The target, ribosomal-protein-alanine N-acetyltransferase from Acidobacteriaceae: MFRIRRIEREDLDQLFALDKRCFRPGIAYSKSELAYFLNHSRSLTYAAVDASESILGFAIAESKLEQGRRIGHIVTIDVDPSLRRQGIGQRLMQEMIEGLRAQRAVAIRLEVAVDNLEAQSFYRKLGFTPTGRIPDFYMGTLDALTMECSLESAPDSFS

The starting design, a 78-residue minibinder: MTVSEEEYRALFERLKDLYDRGRNREAFDIFMDVFRRANREGRRVLKNLAFDLALVNLEAAAYLIDEARRRFPRDFPR

Computed backbone of the complex, before any changes:
């Protein structure tokens, strides 16, 4: 059993510890980087917590205007490796999408390692499609696949 | 190029002083020039410098970080 809530300043130590379990050195965030996102006004931040308020996963997104269009970007989605496949990632992403829609974002973009087929499958099920590839994106050696999900309604165009 | 601990401290203090005096464009241009010329390891150190700067000047550091991420996306994998 878990619930989703906004991340709070007091969560920082748990977030840092969880991120180190999810990512290798050099990719995992420093505490300063996480604190930056918690204080940055354009960030959307959510945690999945159990009854003890232990953080089981978290997500960070931001949005910005690009040529007059608001575009969301998934900074990270972290789920405790021991708790995968319990719907935590899906719930975090759903909250993020609704938050980005409330901000009037018209699309969401992300990067994912080309060899992370599990994450790619997860994003495809949520409506993301590949849009490109960035060579040597991770650690200067591993390509990223770029993916996008449109948040725009279909045109109401029978006229 | 690389960035030594002495160069890190000197650059941090220089940028902080320029931002404290409202010389934002000069501070930005110095940071971006050093960042552009650094090798991959030096850019990792300079990235940390920008995040450390956020502890004392969030708005200036946010602008630096946003532009560095835009110009050098491979150095900001997340």
């Amino acid at each position: 059993m878990f619930r989703i809530r906004r991340i709070e300043r007091e969560d920082l130590d748990q977030l840092f510890a969880l991120d180190k379990r999810c990512f290798r050195p050099g990719i995992a965030y420093s505490k300063s980087e996480l604190a930056y996102f918690l204080n940055h006004s354009r960030s959307l931040t959510y945690a999945a917590v159990d009854a003890s308020e232990s953080i089981l996963g978290f997500a960070i997104a931001e949005s910005k205007l690009e040529q007059g269009r608001r575009i969301g970007h998934i900074v990270t989605i972290d789920v405790d490796p021991s708790l995968r496949r319990q719907g935590i990632g899906q719930r975090l992403m759903q909250e993020m999408i609704e938050g980005l829609r409330a901000q009037r974002a018209v699309a969401i973009r992300l990067e994912v390692a080309v060899d992370n087929l599990e994450a790619q499958s997860f994003y495809r099920k949520l409506g993301f499609t590949p849009t490109g590839r960035i060579p040597d994106f991770y650690m200067g050696t591993l390509d990223a696949l770029t993916m996008e999900c449109s948040l725009e309604s279909a045109p109401d165009s029978f006229s | 190029m690389t960035v030594s601990e002495e160069e890190y401290r000197a650059l941090f203090e220089r940028l902080k002083d320029l931002y404290d005096r409202g010389r934002n464009r000069e501070a930005f241009d110095i940071f971006m020039d050093v960042f552009r010329r650094a090798n991959r390891e030096g850019r990792r150190v300079l990235k940390n410098l920008a995040f450390d700067l956020a502890l004392v000047n969030l708005e200036a550091a946010a602008y630096l970080i946003d532009e560095a991420r835009r110009r050098f996306p491979r150095d900001f994998p997340r």

The site included a target helix carrying S32, E33 and Y36, against which the binder's third and fourth helices lay. Nearby, target R42 and E62 offered opposite charges. The binder's tail ran along the target's I134–Y138 stretch and ended among aromatic and acidic side chains.

All structures and binding effects here were model predictions, and experiments might show otherwise. Each candidate was built from and compared with the baseline, the best design up to that point. Edited residues always belonged to the binder.

## Candidate 1: L58K

L58, in the fourth helix, rested against target Y36 and N39. The L58K change was predicted to hurt binding and was dropped. No reliable pose emerged, but a charged amine was probably a poor substitute for leucine's branched hydrocarbon against the tyrosine ring.

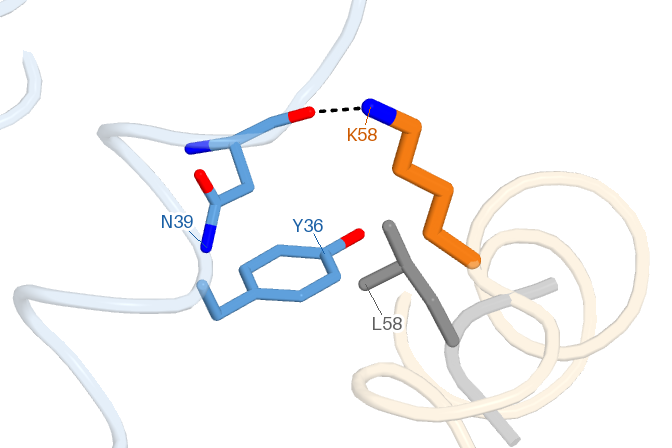
L58K is shown beside target Y36 and N39, with the old side chain gray, the new one orange and target residues blue. Only one of the repeated predictions is pictured each time, with dashes for its possible hydrogen bonds; the text follows the consensus of the predictions, so the two can differ.

## Candidate 2: D52I

D52, in the third helix, only grazed target S32. As for D52I, the binder ended up with far worse predicted binding and could not be placed with confidence. So faint a contact did not explain the loss, although isoleucine would have removed a possible polar partner for the serine.

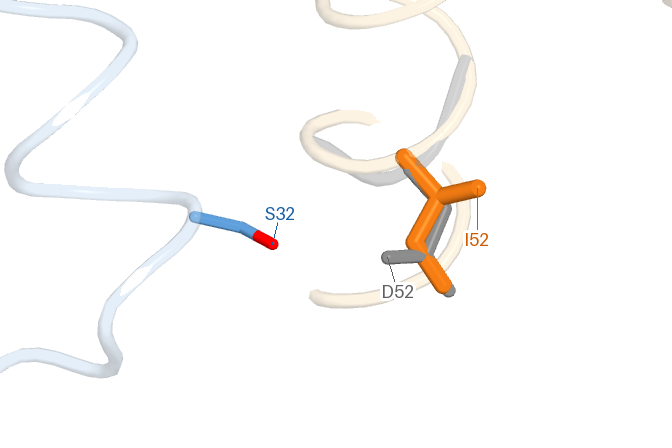
D52I is overlaid on the earlier pose, beside target S32.

## Candidate 3: F76V

F76, in the tail, made marginal contact with target F137. Following F76V, the binder was expected to bind less tightly, and the starting design remained the baseline. The new pose was uncertain; the lost ring may have helped to shape the tail.

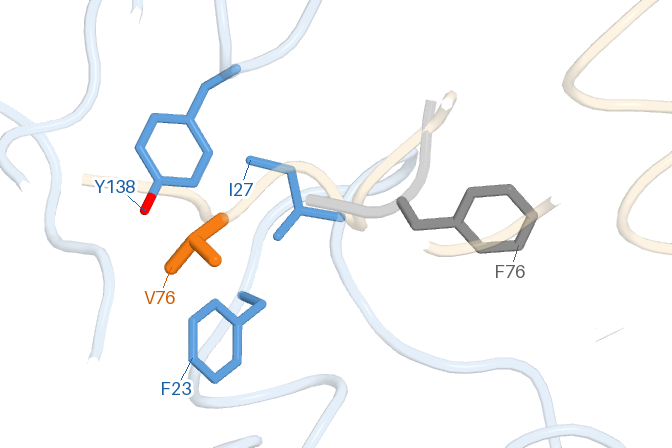
F76V is overlaid on the earlier pose, with target F23, I27 and Y138.

## Candidate 4: L55Q+A60P+R71K

L55, in the third helix, brushed target S32, while A60 and R71, in the fourth, had no steady target contact. The L55Q+A60P+R71K change was predicted to help binding, and this candidate became the baseline. Q55 still only brushed the serine, and P60 and K71 found no lasting partners. These contacts did not explain the gain, and no single edit could be credited.

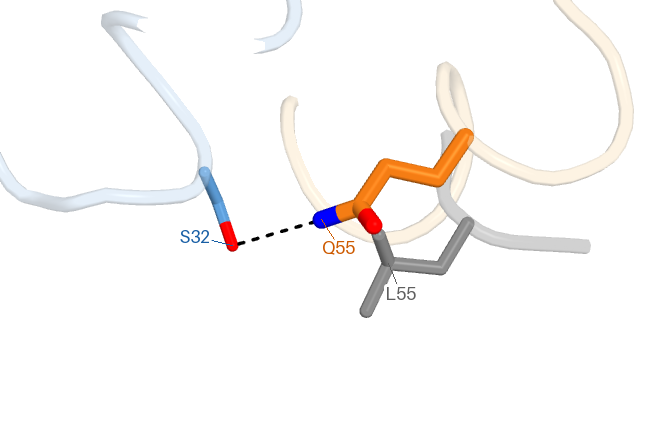
L55Q is shown beside target S32.

## Candidate 5: I65L+D66R+P73L

In the fourth helix, I65 lay against target Y36 and D66 formed salt bridges with target R42 and K64. In the tail, P73 skimmed target F137. As for I65L+D66R+P73L, modelled binding ended up far worse, and the edits were discarded. Without a dependable pose, altered packing, charge reversal and a looser tail were all possible causes.

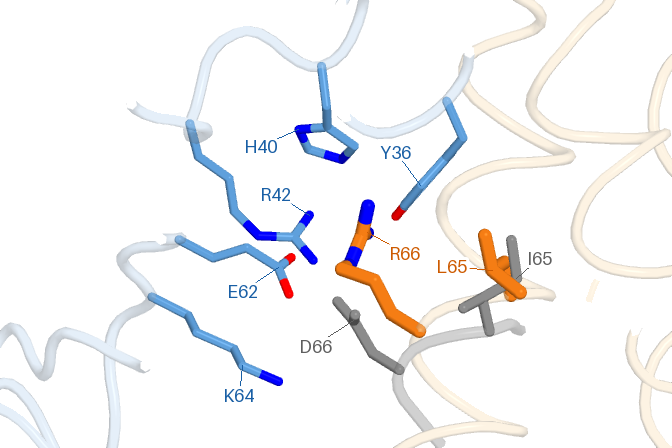
D66R and I65L are overlaid on the earlier pose, with target Y36, H40, R42, E62 and K64.

## Candidate 6: D66R

This edit alone reversed the charge that paired with target R42 and K64. Following D66R, the binder was predicted to bind about as tightly as the baseline, which was retained. R66 had no steady contact, and binder R69 lost both its salt bridge to target E62 and its unfavorable approach to target K64. The aspartate's bridges thus appeared dispensable, which pointed to I65L, P73L or the combination as the previous candidate's problem.

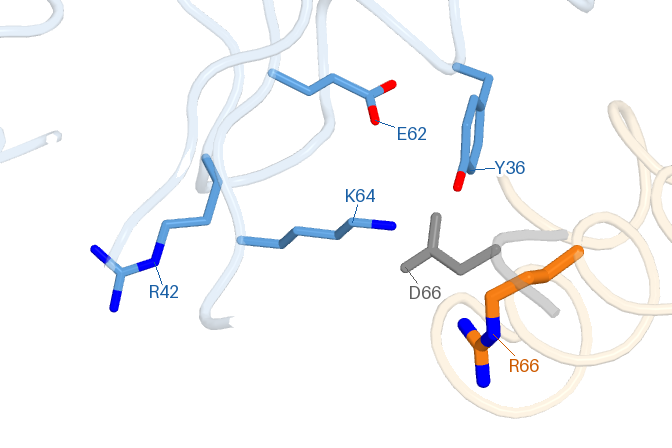
D66R is shown with target Y36, R42, E62 and K64.

## Candidate 7: R69L

R69, in the fourth helix, paired with target E62 and lay near the like charge of target K64. The R69L change hurt computed binding severely and left no trustworthy pose. Leucine may have suited this charged patch poorly. The missing salt bridge alone was an insufficient explanation, since candidate 6 had lost it at no evident net cost.

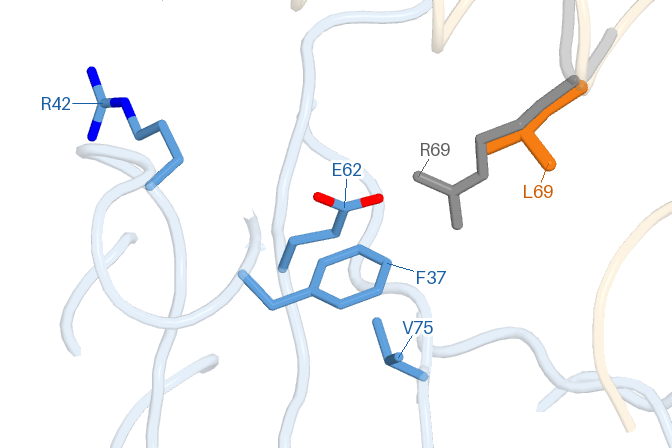
R69L is shown with target F37, R42, E62 and V75.

## Candidate 8: A54L

A54, in the third helix, sat against target Y36. As for A54L, the binder ended up binding worse in the prediction. Its placement was unresolved, but leucine plausibly crowded a space that had accommodated a methyl group.

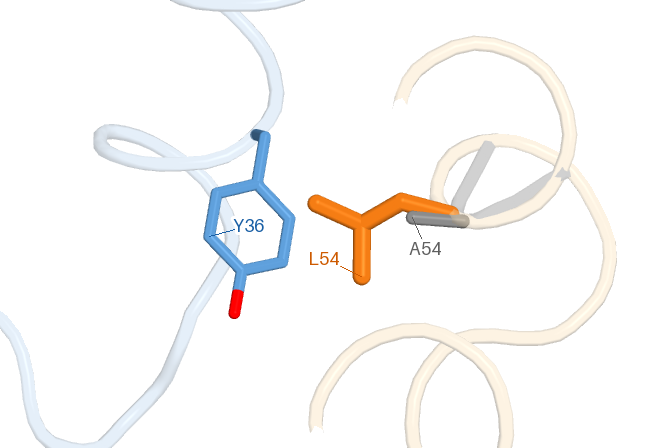
A54L is overlaid on the earlier pose, beside target Y36.

## Candidate 9: F51K

F51, in the third helix, spanned target S32, E33 and Y36. Following F51K, the binder was expected to bind far less tightly, and no convincing complex was found. Any attraction between lysine and the target glutamate apparently could not replace the broad nonpolar face of the ring.

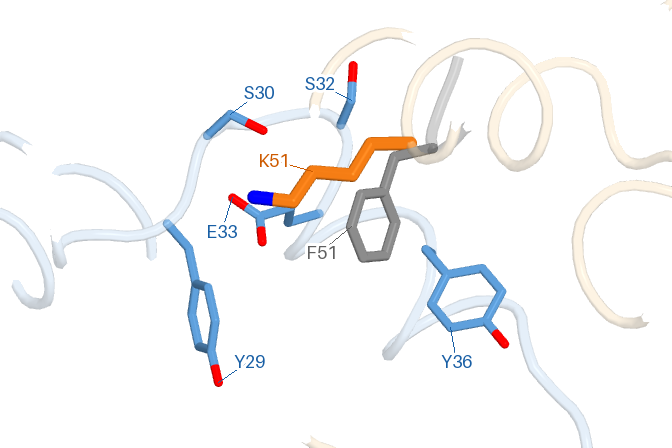
F51K is overlaid on the earlier pose, with target Y29, S30, S32, E33 and Y36.

## Candidate 10: D52P+D66A+R74E+R78Q

In this baseline, D52 hydrogen-bonded to target S32, D66 bridged target R42 and K64, and the tail's R74 leaned on target D136. The terminal R78 formed salt bridges with target D19 and D78, nestled against target F23, I27 and Y29, and hydrogen-bonded to target I27, Y29 and T76.

The D52P+D66A+R74E+R78Q change was predicted to hurt binding greatly, with no secure pose. Loss of the terminal arginine's network was a likely contributor, though a helical proline or the charge reversal at position 74 could also have mattered.

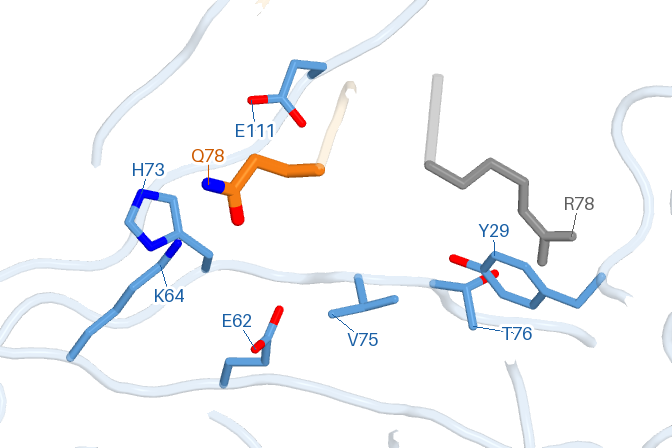
R78Q is overlaid on the earlier pose, with target Y29, E62, K64, H73, V75, T76 and E111.

## Candidate 11: A54L+D66K+R78K

A54 adjoined target Y36, D66 paired with target R42 and K64, and R78 engaged target D19, D78 and their neighbors. As for A54L+D66K+R78K, predicted binding ended up far worse, and the pose was indeterminate. A54L alone had cost less, suggesting a further penalty from the lysines. At position 78, lysine kept the charge but lacked arginine's flat group of hydrogen-bond donors.

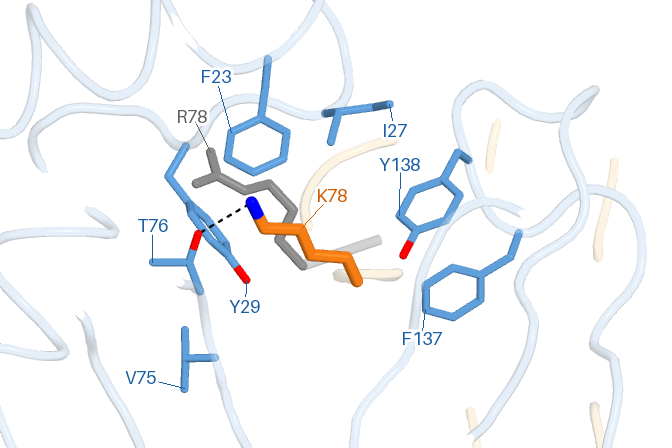
R78K is shown with target F23, I27, Y29, V75, T76, F137 and Y138.

## Candidate 12: R78D

This edit singled out R78, with its salt bridges, hydrogen bonds and aromatic packing. Following R78D, the binder was modelled as binding far less tightly and had no well-defined position. Aspartate was probably too short to maintain the packing and would have been repelled by target D19 and D78.

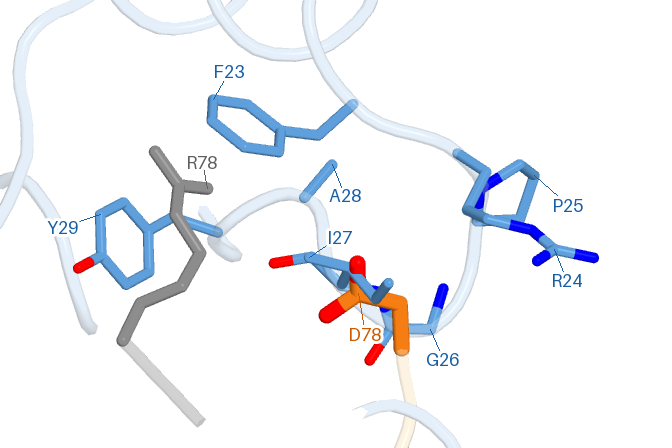
R78D is overlaid on the earlier pose, with target residues F23 through Y29.

## Candidate 13: K47Y

K47, in the third helix, just reached target E33. The K47Y change was predicted to hurt binding. No new contacts could be assigned, but the lysine may have supplied a loose attraction to the glutamate that neutral tyrosine could not.

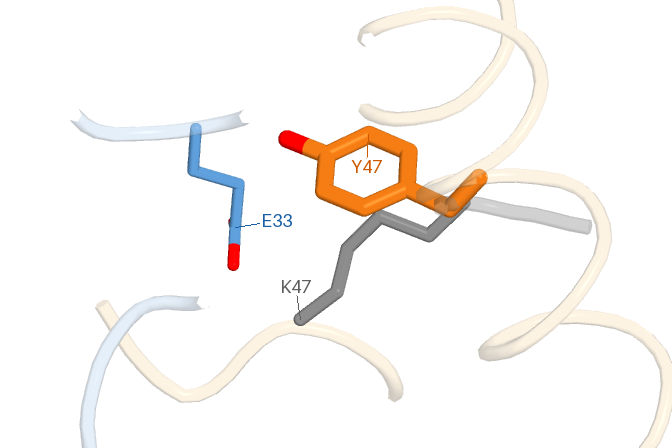
K47Y is shown beside target E33.

## Candidate 14: D52L+L58E+D66Q+R78K

D52 hydrogen-bonded to target S32, L58 covered target Y36, and D66 and R78 held their respective salt bridges. As for D52L+L58E+D66Q+R78K, the binder ended up with far worse computed binding and no reliable pose. The causes could not be separated, though two edits echoed earlier losses: a hydrocarbon at position 52 and a charge at position 58.

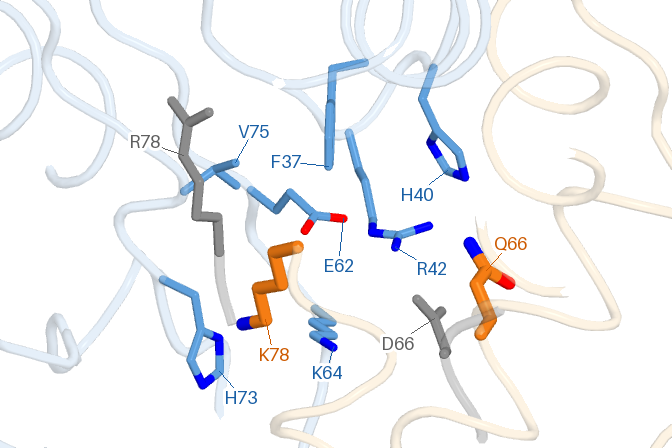
R78K and D66Q are overlaid on the earlier pose, with target F37, H40, R42, E62, K64, H73 and V75.

## Candidate 15: R40L+K47H+N48S+A62I

In the third helix, R40 and K47 lightly touched target G140 and E33, respectively, and N48 hydrogen-bonded to target S30. In the fourth, A62 abutted target Y36. Following R40L+K47H+N48S+A62I, the binder was expected to bind far less tightly. The geometry was uncertain, leaving lost polar contacts and crowding at the tyrosine both plausible.

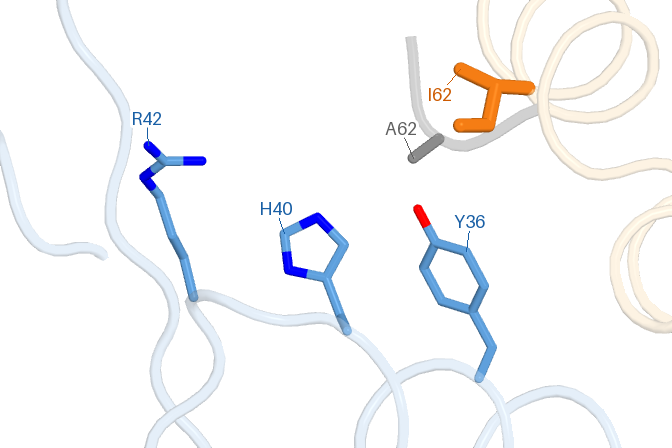
A62I is shown with target Y36, H40 and R42.

## Candidate 16: L58V+A62V+R69E

L58 and A62 both met target Y36, while R69 paired with target E62. The L58V+A62V+R69E change hurt predicted binding badly and gave no credible pose. Glutamate may have repelled target E62, and the valines, which favor helices less, may have disturbed the packing.

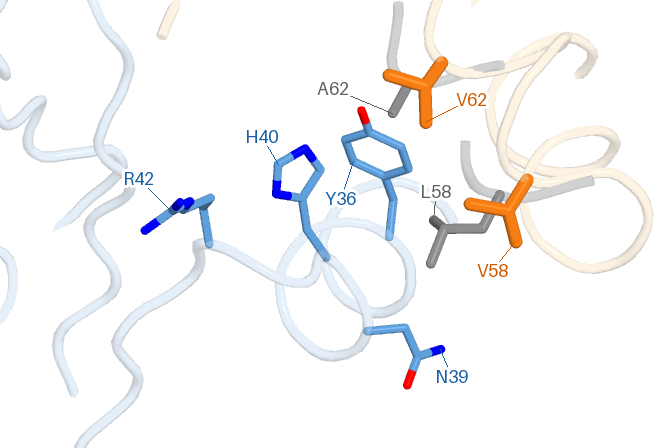
A62V and L58V are shown with target Y36, N39, H40 and R42.

## Candidate 17: F51R

This edit again replaced the ring lying across target S32, E33 and Y36. As for F51R, modelled binding ended up far worse, and candidate 4 still stood as the baseline. Like the lysine variant, this one could not be positioned reliably. Together they suggested that the patch preferred nonpolar packing to a long cation.

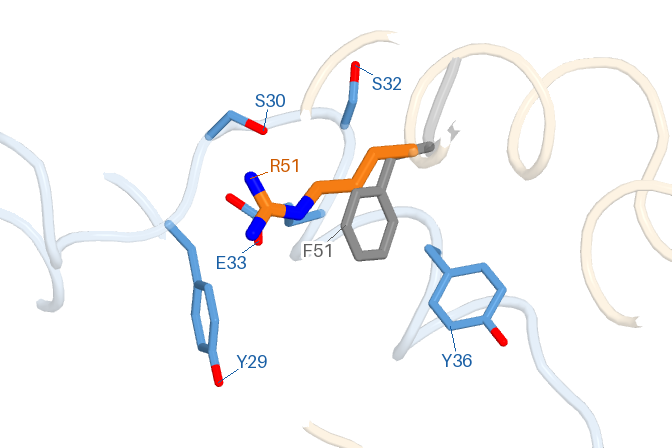
F51R is overlaid on the earlier pose, with target Y29, S30, S32, E33 and Y36.

## Candidate 18: P77M

P77, in the tail, rested on target F137 and Y138. Following P77M, the binder was predicted to bind far more tightly, and the edit joined the baseline.

M77 lay against target H73 and F137. Elsewhere, binder R40, Q55 and R69 gained packing with target M139, S32 and F37, respectively. Two hydrogen bonds disappeared, from binder N48 to target S30 and from the backbone of binder R78 to target Y29. Methionine's reach and freer backbone may have let the whole interface settle more closely.

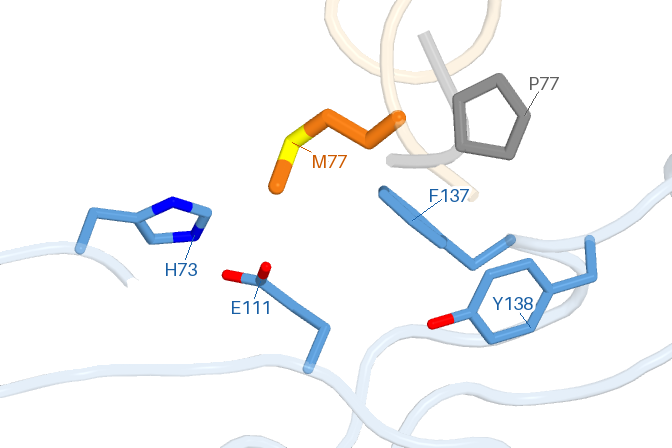
P77M is shown with target H73, E111, F137 and Y138.

## Candidate 19: Q55Y+A62E+D66E+R74K

Q55 touched target S32 and hydrogen-bonded to its backbone, A62 sat against target Y36, and D66 now only grazed target Y36 and K64. R74 lay on target F137 and hydrogen-bonded to the backbone of target P135. The Q55Y+A62E+D66E+R74K change was predicted to help binding greatly, and all four edits were kept.

Y55 covered target S32 and A35. The binder's new E62 lay against target Y36 and H40 and hydrogen-bonded to the side chain and backbone of target S41. Binder E66 hydrogen-bonded to target Y36 and formed a salt bridge with target R42, despite approaching the target's own E62. K74 preserved the arginine's contacts. Binder F51 gained contact with target F37, binder A54 left target Y36, and binder R69 no longer neared target K64. The longer acids and the added ring probably reached more of the target surface, but no edit was tested alone.

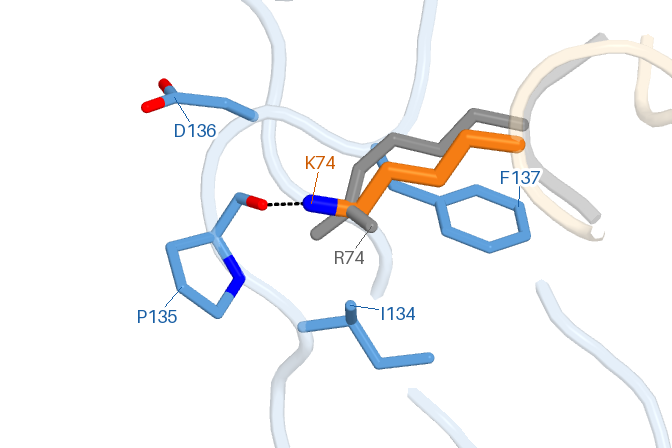
R74K is shown with target I134, P135, D136 and F137.

## The resulting design

Candidate 19 was the best overall, with far better predicted binding than the start and a confidently modelled interface. Relative to the start, it carried L55Y+A60P+A62E+D66E+R71K+R74K+P77M.

Its sequence: MTVSEEEYRALFERLKDLYDRGRNREAFDIFMDVFRRANREGRRVLKNLAFDLAYVNLEPAEYLIEEARRKFPKDFMR

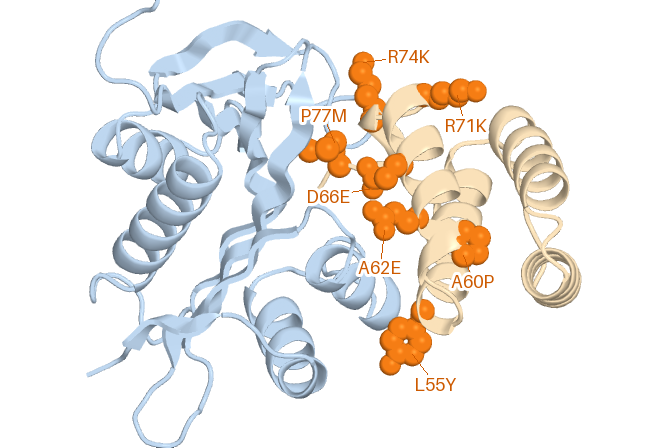
The final complex is shown with the target pale blue, the binder pale orange and side chains that differ from the start as orange spheres.

The predictions favored a binder with nonpolar cover around target Y36, supplied by F51, L58 and I65, and a terminal R78 that joined salt bridges to target D19 and D78 with aromatic packing. Beside that arginine, they favored methionine over proline at position 77, against target F137. They also favored keeping binder K47 and R69 basic, D52 polar, A54 small and F76 aromatic. Binder Y55, E62, E66 and K74 were supported only as a group.

The edits to avoid, by the same predictions, were positive charge at binder positions 51 and 58, an acid at 78, added bulk at 54, and hydrocarbon side chains at 52 and 69. Position 66 tolerated a charge reversal, so a modelled salt bridge did not by itself mark a residue as essential.